# Substitutions in a minibinder against DsbC

The target is the disulphide bond corrector protein DsbC from Polyangia.

Target sequence: MKKILTIAALLTALTGTAFAATNYDLTIEKPAAKVNVKAVAAVKLTAKGVYRINREFPARLSLTAPDGVTLDRTKLMAADAKITEKELKFEIGLTASTAGKKTITGELRGAVCNDADCIPFTEKVSIEVGVAAQ

Starting minibinder: PSPAFRRRVAAVLRRQRRRLSPRLFRAFDRFQRSQYRRVRRAAGDEGFIAFLLRMAPAFVAQQ

A model of the two together, with the target as the first chain:
Amino acid sequence: MKKILTIAALLTALTGTAFAATNYDLTIEKPAAKVNVKAVAAVKLTAKGVYRINREFPARLSLTAPDGVTLDRTKLMAADAKITEKELKFEIGLTASTAGKKTITGELRGAVCNDADCIPFTEKVSIEVGVAAQ
Amino acid sequence: PSPAFRRRVAAVLRRQRRRLSPRLFRAFDRFQRSQYRRVRRAAGDEGFIAFLLRMAPAFVAQQ
């Protein structure tokens, strides 16, 4: 009766959604930027513990530039990434035409794997770049 | 591998061929082949089938 509900609540607590969210870290590398000078930002995903970046999953990064920013590319594929066993890195070329704070938004997709399984991820990214006047 | 296991893998691949663009299906097939020995060794045949079913939506979402 009531004791059966307690067992069900315990099973819900063991779903593992929380531990799945800790299998990698996302890091944004922000450049120093000046108006009309090419700058390079980076989006990095670092696999944790027993997890490794899976080279065979078709990783990609999709980006949206704000007004005043031109990106070299808005869609980057796995071939554009630098991939090691623990790191997936996309470098983003950008040129701002106006000074101020610019926010590039995007979505990173990929997978990290251990021996038994893979965890696909979709991570929203926000790249804030301060652009100095020339 | 057993005939039943081979049929189950084939059924998953046929389903994904219908759902994915030709390019993404080739990527899914390449991916599953690259993972085949490792995942079967660690999780057995049933674990590999479960793995395919977990990963297929991630390829569908790429479209």

All structures and binding outcomes here are predictions from a computer model, and none has been measured.

## Design 1

With p.Phe31Ile, p.Val39Trp and p.Phe51Tyr, the design is expected to be a much weaker binder than the start. Originally, binder Phe31 rests on target Glu56, Phe57 and Cys118, Val39 on target Ala116, and Phe51 on target Asp117 and Cys118. The variant cannot be placed reliably, so no single substitution can be blamed.

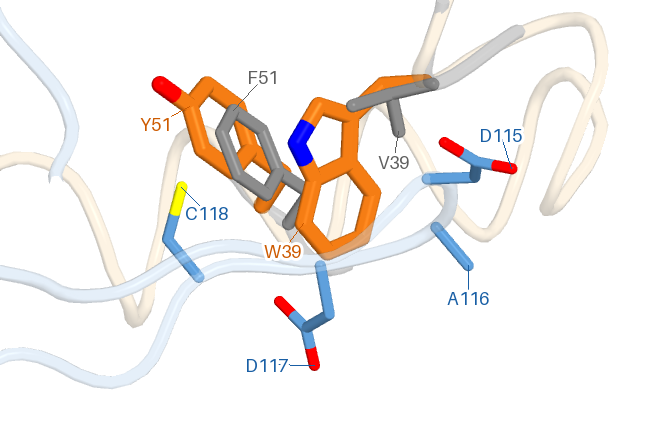
Substitutions p.Val39Trp and p.Phe51Tyr are overlaid on the earlier pose near target Ala116 and Asp117, with old side chains gray, new ones orange and target residues blue. These views use one predicted model apiece and draw its polar contacts as dashes; some don't hold up in repeat predictions, and the text doesn't count them.

## Design 2

Alone, p.Phe31Leu gives what is expected to be a weaker binder. Leucine still touches target Glu56 and Phe57 but loses Cys118, perhaps because it lacks the ring's reach. Binder Gln35 also loses its hydrogen bond to target Asn54, although binder Arg30 gains a salt bridge to target Glu56.

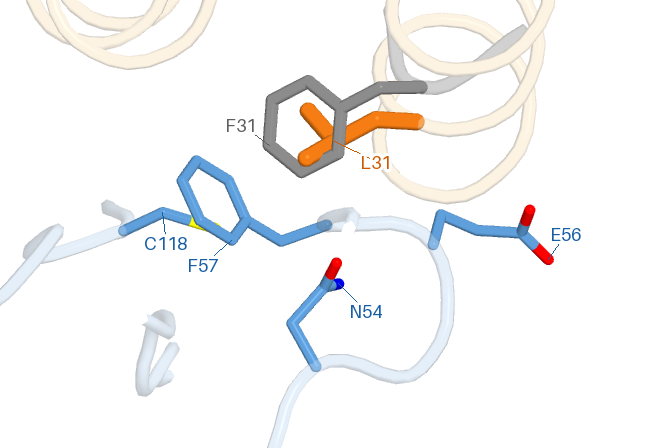
Substitution p.Phe31Leu appears beside target Glu56, Phe57 and Cys118.

## Design 3

Combining p.Phe31Met, p.Phe51His and p.Ala61Tyr leaves expected binding about the same. Binder Met31 keeps only target Glu56, and His51 only target Cys118, while Tyr61 adds packing against target Arg109. Gains and losses may cancel, and the start remains the running best.

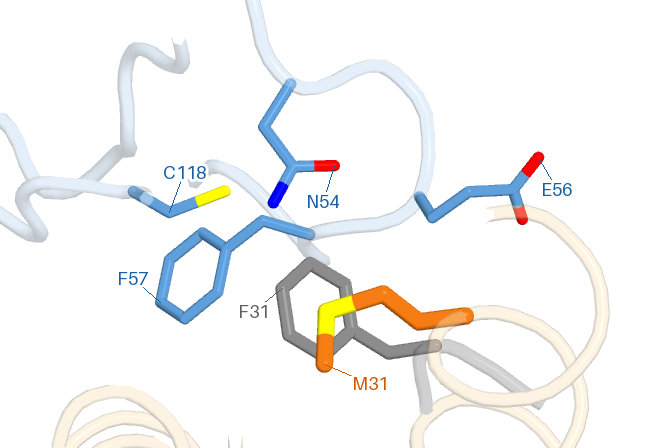
Target Asn54, Glu56, Phe57 and Cys118 are drawn with p.Phe31Met.

## Design 4

The p.Met55Arg design is expected to be a far weaker binder. Methionine, in the binder's third helix, lies against target Phe57, Cys118 and Pro120. No dependable pose emerges with arginine, plausibly because this nonpolar patch cannot compensate for burying a charge.

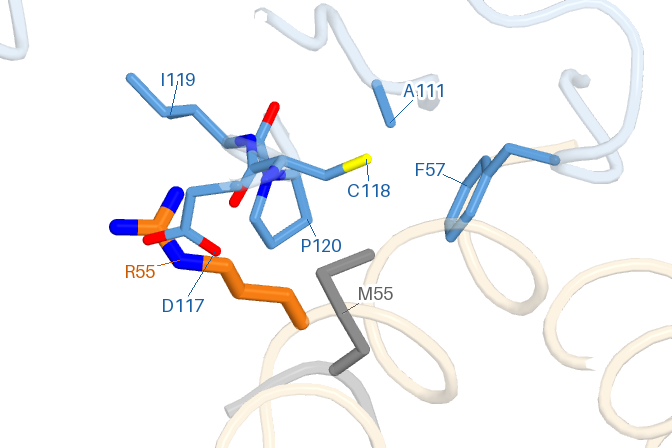
Substitution p.Met55Arg is overlaid on the earlier pose near target Phe57, Cys118 and Pro120.

## Design 5

A much weaker binder is expected from p.Arg54His, p.Met55Asp and p.Gln62Trp. They replace the side chains that formed a salt bridge to target Asp117, covered the nonpolar patch and hydrogen-bonded to target Pro58's backbone. The new arrangement is uncertain. Charge at binder position 55 is again a suspect, though not isolated here.

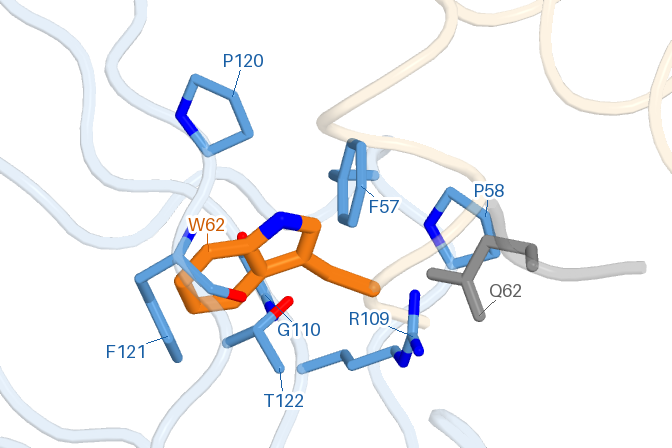
Substitution p.Gln62Trp is overlaid on the earlier pose near target Phe57, Pro58 and Arg109.

## Design 6

Carrying p.Phe31Leu, p.Arg38Leu and p.Ala58Ile, this design is expected to be a far weaker binder. Leucine cannot reproduce binder Arg38's hydrogen bonds to the backbone of target Asn114 and Asp115, and isoleucine may crowd target Phe57 and Pro120, where alanine fitted. Without a trustworthy pose, both explanations are tentative.

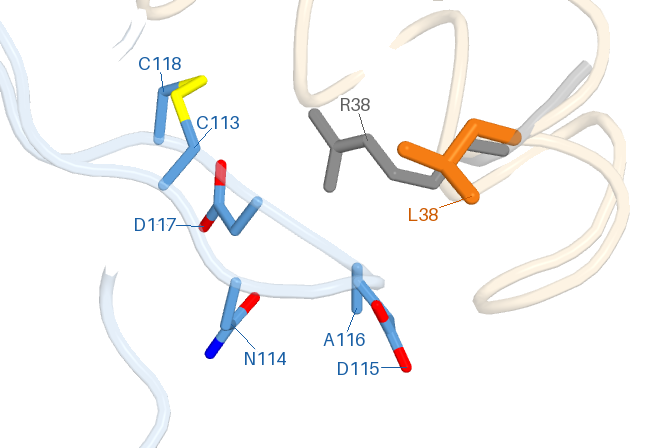
Substitution p.Arg38Leu is overlaid on the earlier pose near target Asn114 and Asp115.

## Design 7

With p.Gln62Glu, the design is expected to be a stronger binder and becomes the running best. Near the end of the binder's third helix, glutamine's hydrogen bonds to target Pro58 and Arg60 give way to packing against Arg60. A negative side chain may suit that positive neighbour, although no salt bridge appears. Binder Arg23 also no longer sits near the like charge of target Arg60.

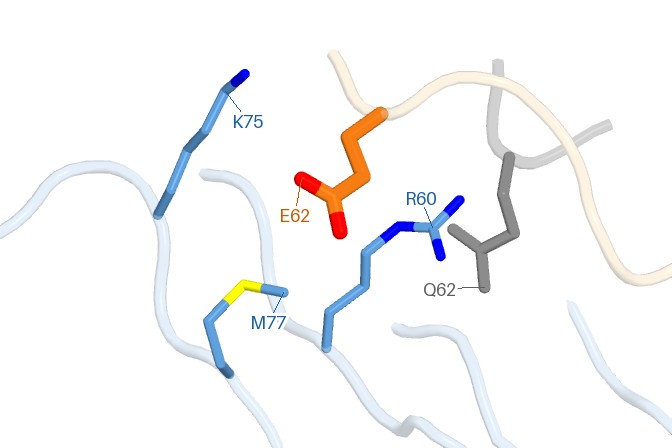
Substitution p.Gln62Glu appears near target Arg60, with the old binder overlaid on the new pose.

## Design 8

Adding p.Phe31Met, p.Gln35Asn and p.Met55Val is expected to make a much weaker binder. The shorter asparagine may miss the hydrogen bond that glutamine made to target Asn54, and valine may not span target Phe57, Cys118 and Pro120 as methionine did. The modelled complex is too uncertain to check either idea.

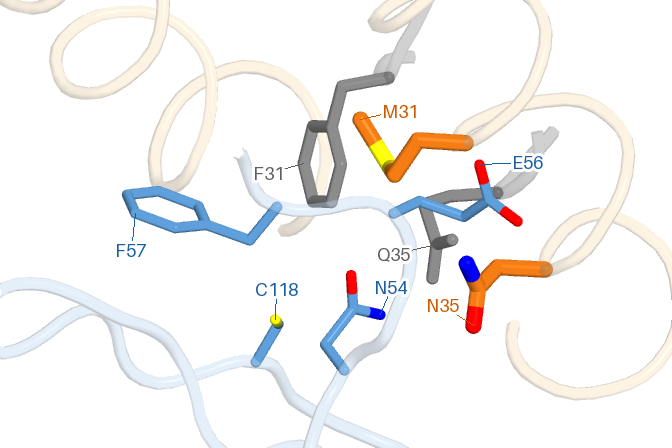
Substitutions p.Phe31Met and p.Gln35Asn appear with target Asn54, Glu56 and Phe57.

## Design 9

The design with p.Phe31Tyr, p.Ala43Val and p.Glu62Lys is expected to be a far weaker binder. Lysine puts a positive charge where glutamate met target Arg60, so repulsion is plausible. However, no reliable pose results, and the added hydroxyl near target Phe57 or bulk near target Ala116 could also matter.

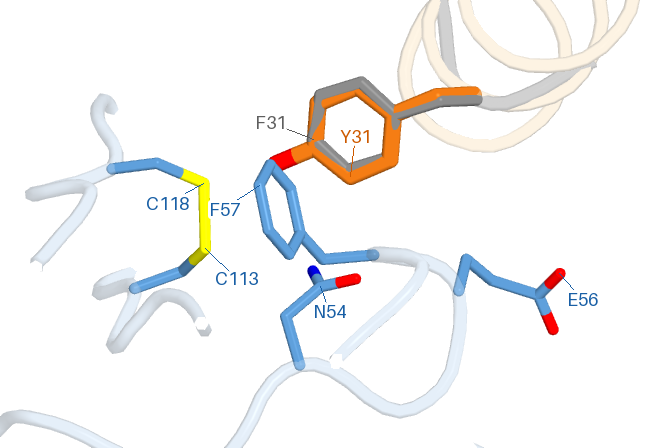
Substitution p.Phe31Tyr is overlaid on the earlier pose near target Glu56 and Phe57.

## Design 10

By itself, p.Glu62Ala is expected to yield a much weaker binder. Alanine makes a backbone hydrogen bond to target Arg60 but loses glutamate's packing against it. This suggests that binder position 62 needs a side chain long enough to engage the target.

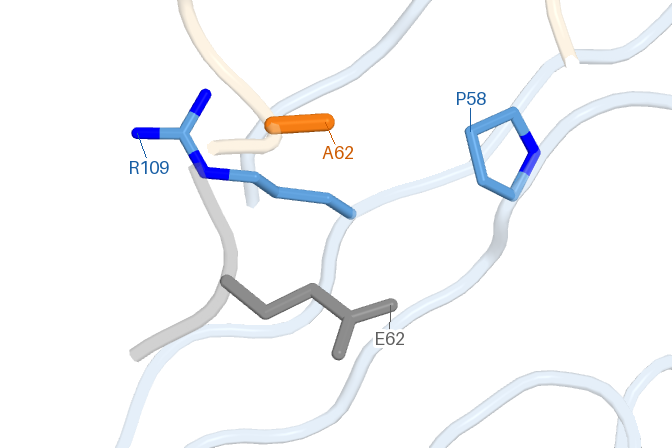
Substitution p.Glu62Ala appears near target Pro58 and Arg109, with the old binder overlaid on the new pose.

## Design 11

After p.Ala42Leu, p.Ala58Trp and p.Glu62Tyr, the design is expected to be a far weaker binder. Binder Leu42 and Trp58 add bulk without finding new partners. Tyrosine reaches target Phe57, Pro58, Arg109 and Gly110, but holds Arg60 only through a backbone hydrogen bond. That lost packing may matter, though the contacts do not clearly explain so large a drop.

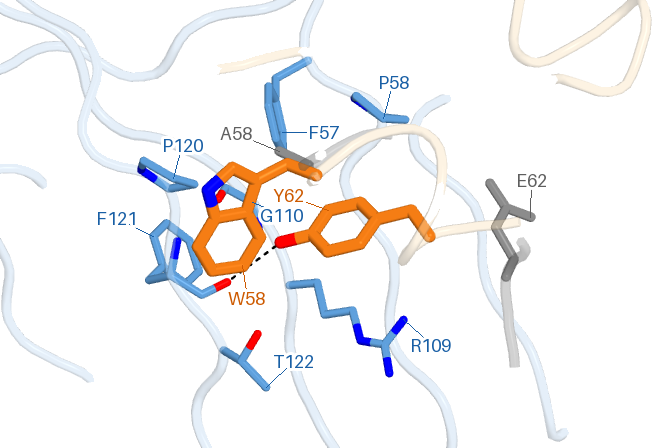
Substitutions p.Glu62Tyr and p.Ala58Trp appear near target Phe57, Arg109 and Pro120, with the old binder overlaid on the new pose.

## Design 12

Together, p.Ala43Arg, p.Phe51Met and p.Glu62Met give what is expected to be a stronger binder, the new running best. Where alanine only grazed target Ala116, Arg43 in the binder's second helix packs against it and forms a salt bridge with target Asp117. Binder Met62 keeps the packing on target Arg60 and adds Phe57, Pro58 and Arg109. These gains may outweigh binder Met51's fainter contact with target Asp117 and Cys118, but the three effects cannot be separated.

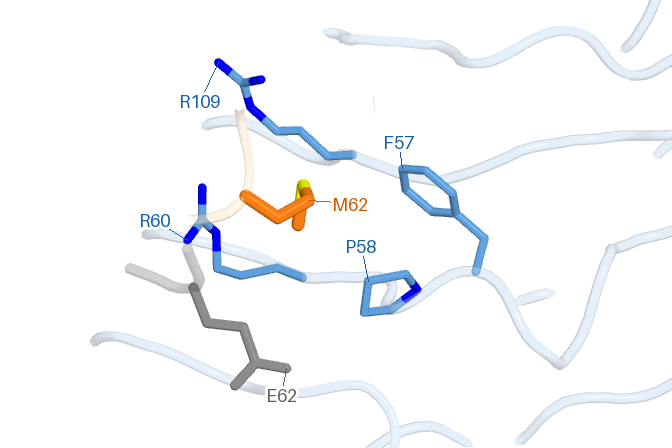
Substitution p.Glu62Met appears near target Phe57, Pro58, Arg60 and Arg109, with the old binder overlaid on the new pose.

## Design 13

Introducing p.Leu24Arg, p.Gln35Phe and p.Met51Phe is expected to produce a much weaker binder. Binder Leu24 lay against target Pro58, whereas arginine brings a like charge close to target Arg60. Repulsion may outweigh the packing that the two phenylalanines add against target Asn54 and Asp117.

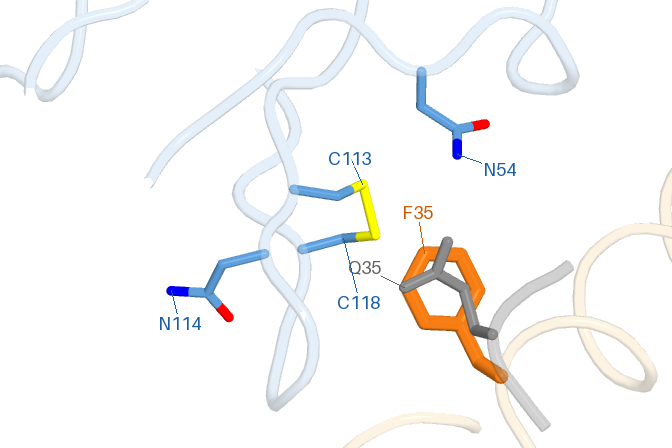
Target Asn54, Cys113 and Cys118 are drawn with p.Gln35Phe.

## Design 14

With p.Ser34Thr, p.Arg43Lys and p.Phe59Asp, a far weaker binder is expected. The first two are conservative, while the third replaces a ring resting on target Phe57 and Pro58 with a small charged group. That seems the likeliest cause, but the variant has no credible pose to inspect.

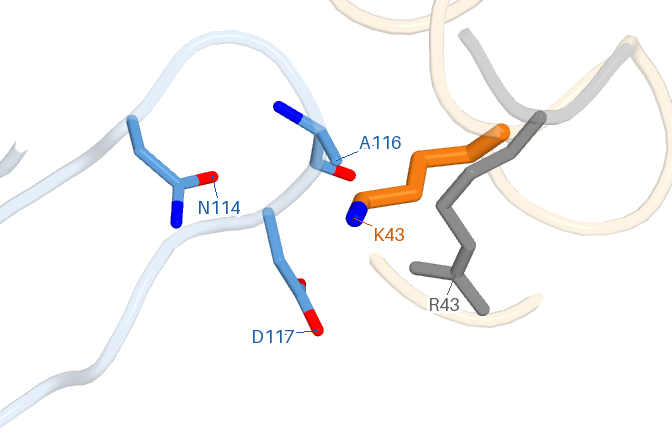
Substitution p.Arg43Lys is overlaid on the earlier pose near target Ala116 and Asp117.

## Design 15

The p.Arg23Phe, p.Ala27Tyr and p.Ala58Met design is expected to be a much weaker binder. Binder position 23 still makes no lasting contact, Tyr27 gains packing against target Glu56, Phe57 and Pro58, and binder Met58 keeps alanine's partners. The contacts do not explain the loss, although every design that enlarges binder Ala58 has fared poorly.

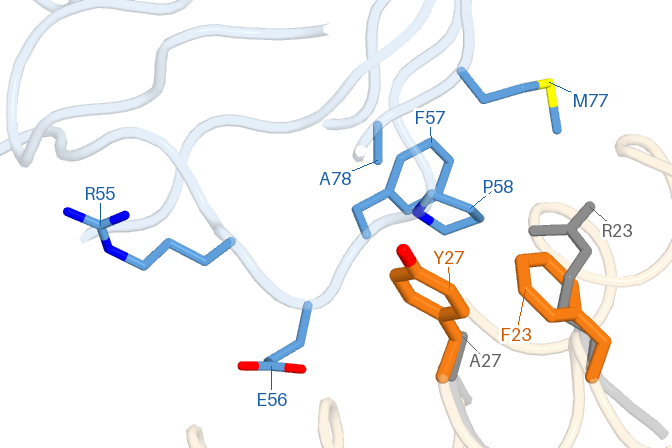
Substitutions p.Ala27Tyr and p.Arg23Phe appear with target Glu56, Phe57 and Pro58.

## Design 16

The single substitution p.Phe59Leu is expected to make a far weaker binder. Leucine still touches target Phe57 and Pro58, while several contacts shift elsewhere. A flat aromatic face probably matches those two rings better than a branched chain does.

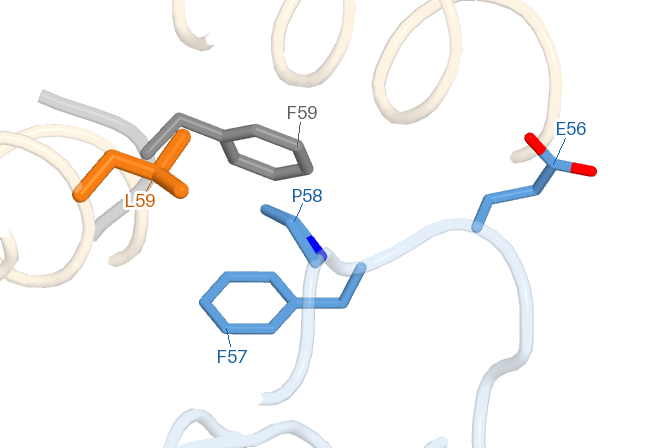
Target Glu56, Phe57 and Pro58 are drawn with p.Phe59Leu.

## Design 17

With p.Phe25Tyr, p.Phe31Leu and p.Val60Leu, the design is expected to be a stronger binder, and all three are kept. Binder positions 25 and 60 make no persistent target contact before or after. Binder Leu31 keeps target Asn54 and trades Cys118 for Glu56, while binder Gln35 gains a hydrogen bond to target Asn114's backbone. Since p.Phe31Leu alone was unfavorable in design 2, its effect may depend on its surroundings, or its companions may supply the gain.

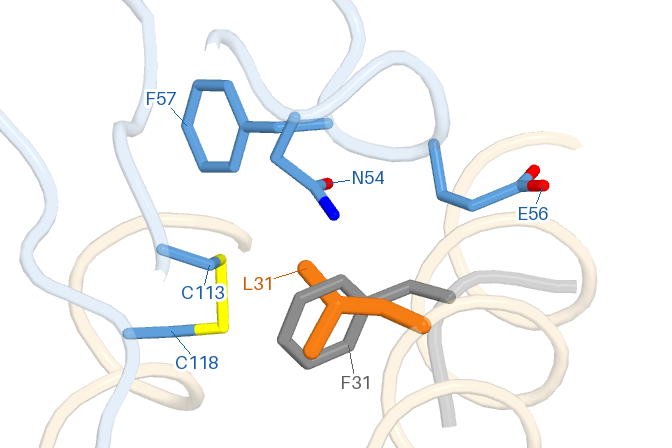
Substitution p.Phe31Leu appears beside target Asn54, Glu56 and Cys118.

## The resulting binder

Design 17 is the overall best and is expected to be a far stronger binder than the start. It carries p.Phe25Tyr, p.Phe31Leu, p.Ala43Arg, p.Phe51Met, p.Val60Leu and p.Gln62Met.

Final sequence: PSPAFRRRVAAVLRRQRRRLSPRLYRAFDRLQRSQYRRVRRARGDEGFIAMLLRMAPAFLAMQ

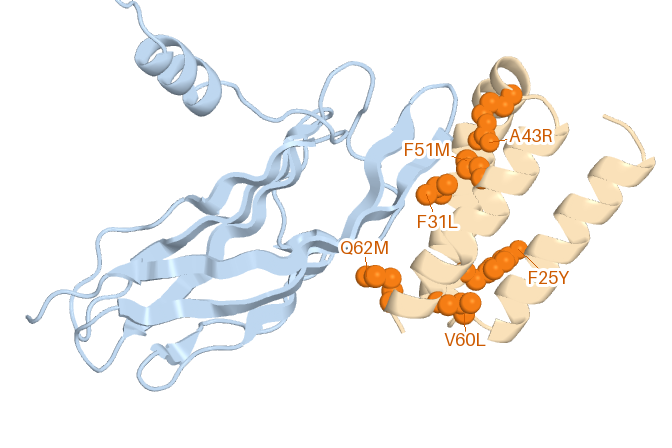
The final complex shows the target in pale blue and the binder in pale orange, with side chains that differ from the start as orange spheres.

## What this target wants

The predictions favor nonpolar cover for target Phe57, Pro58, Cys118 and Pro120. The binder's third helix supplies it with methionine at 55, an aromatic ring at 59 and probably a small residue at 58, although larger ones appear only in combinations. Binder position 62 does best with a long side chain that packs against target Arg60, as glutamate and methionine do.

Around this patch, the favored design pairs arginines with acids: binder Arg30 with target Glu56, binder Arg38 with target Asp115, and binder Arg43 and Arg54 with target Asp117. Binder Gln35 adds a hydrogen bond, while the best nonpolar residue at binder position 31 may depend on context.

On the binder, the predictions argue against charge at 55, losing the ring at 59 and trimming 62 to alanine. Less certainly, they also disfavor positive charge at 24 or 62, near target Arg60.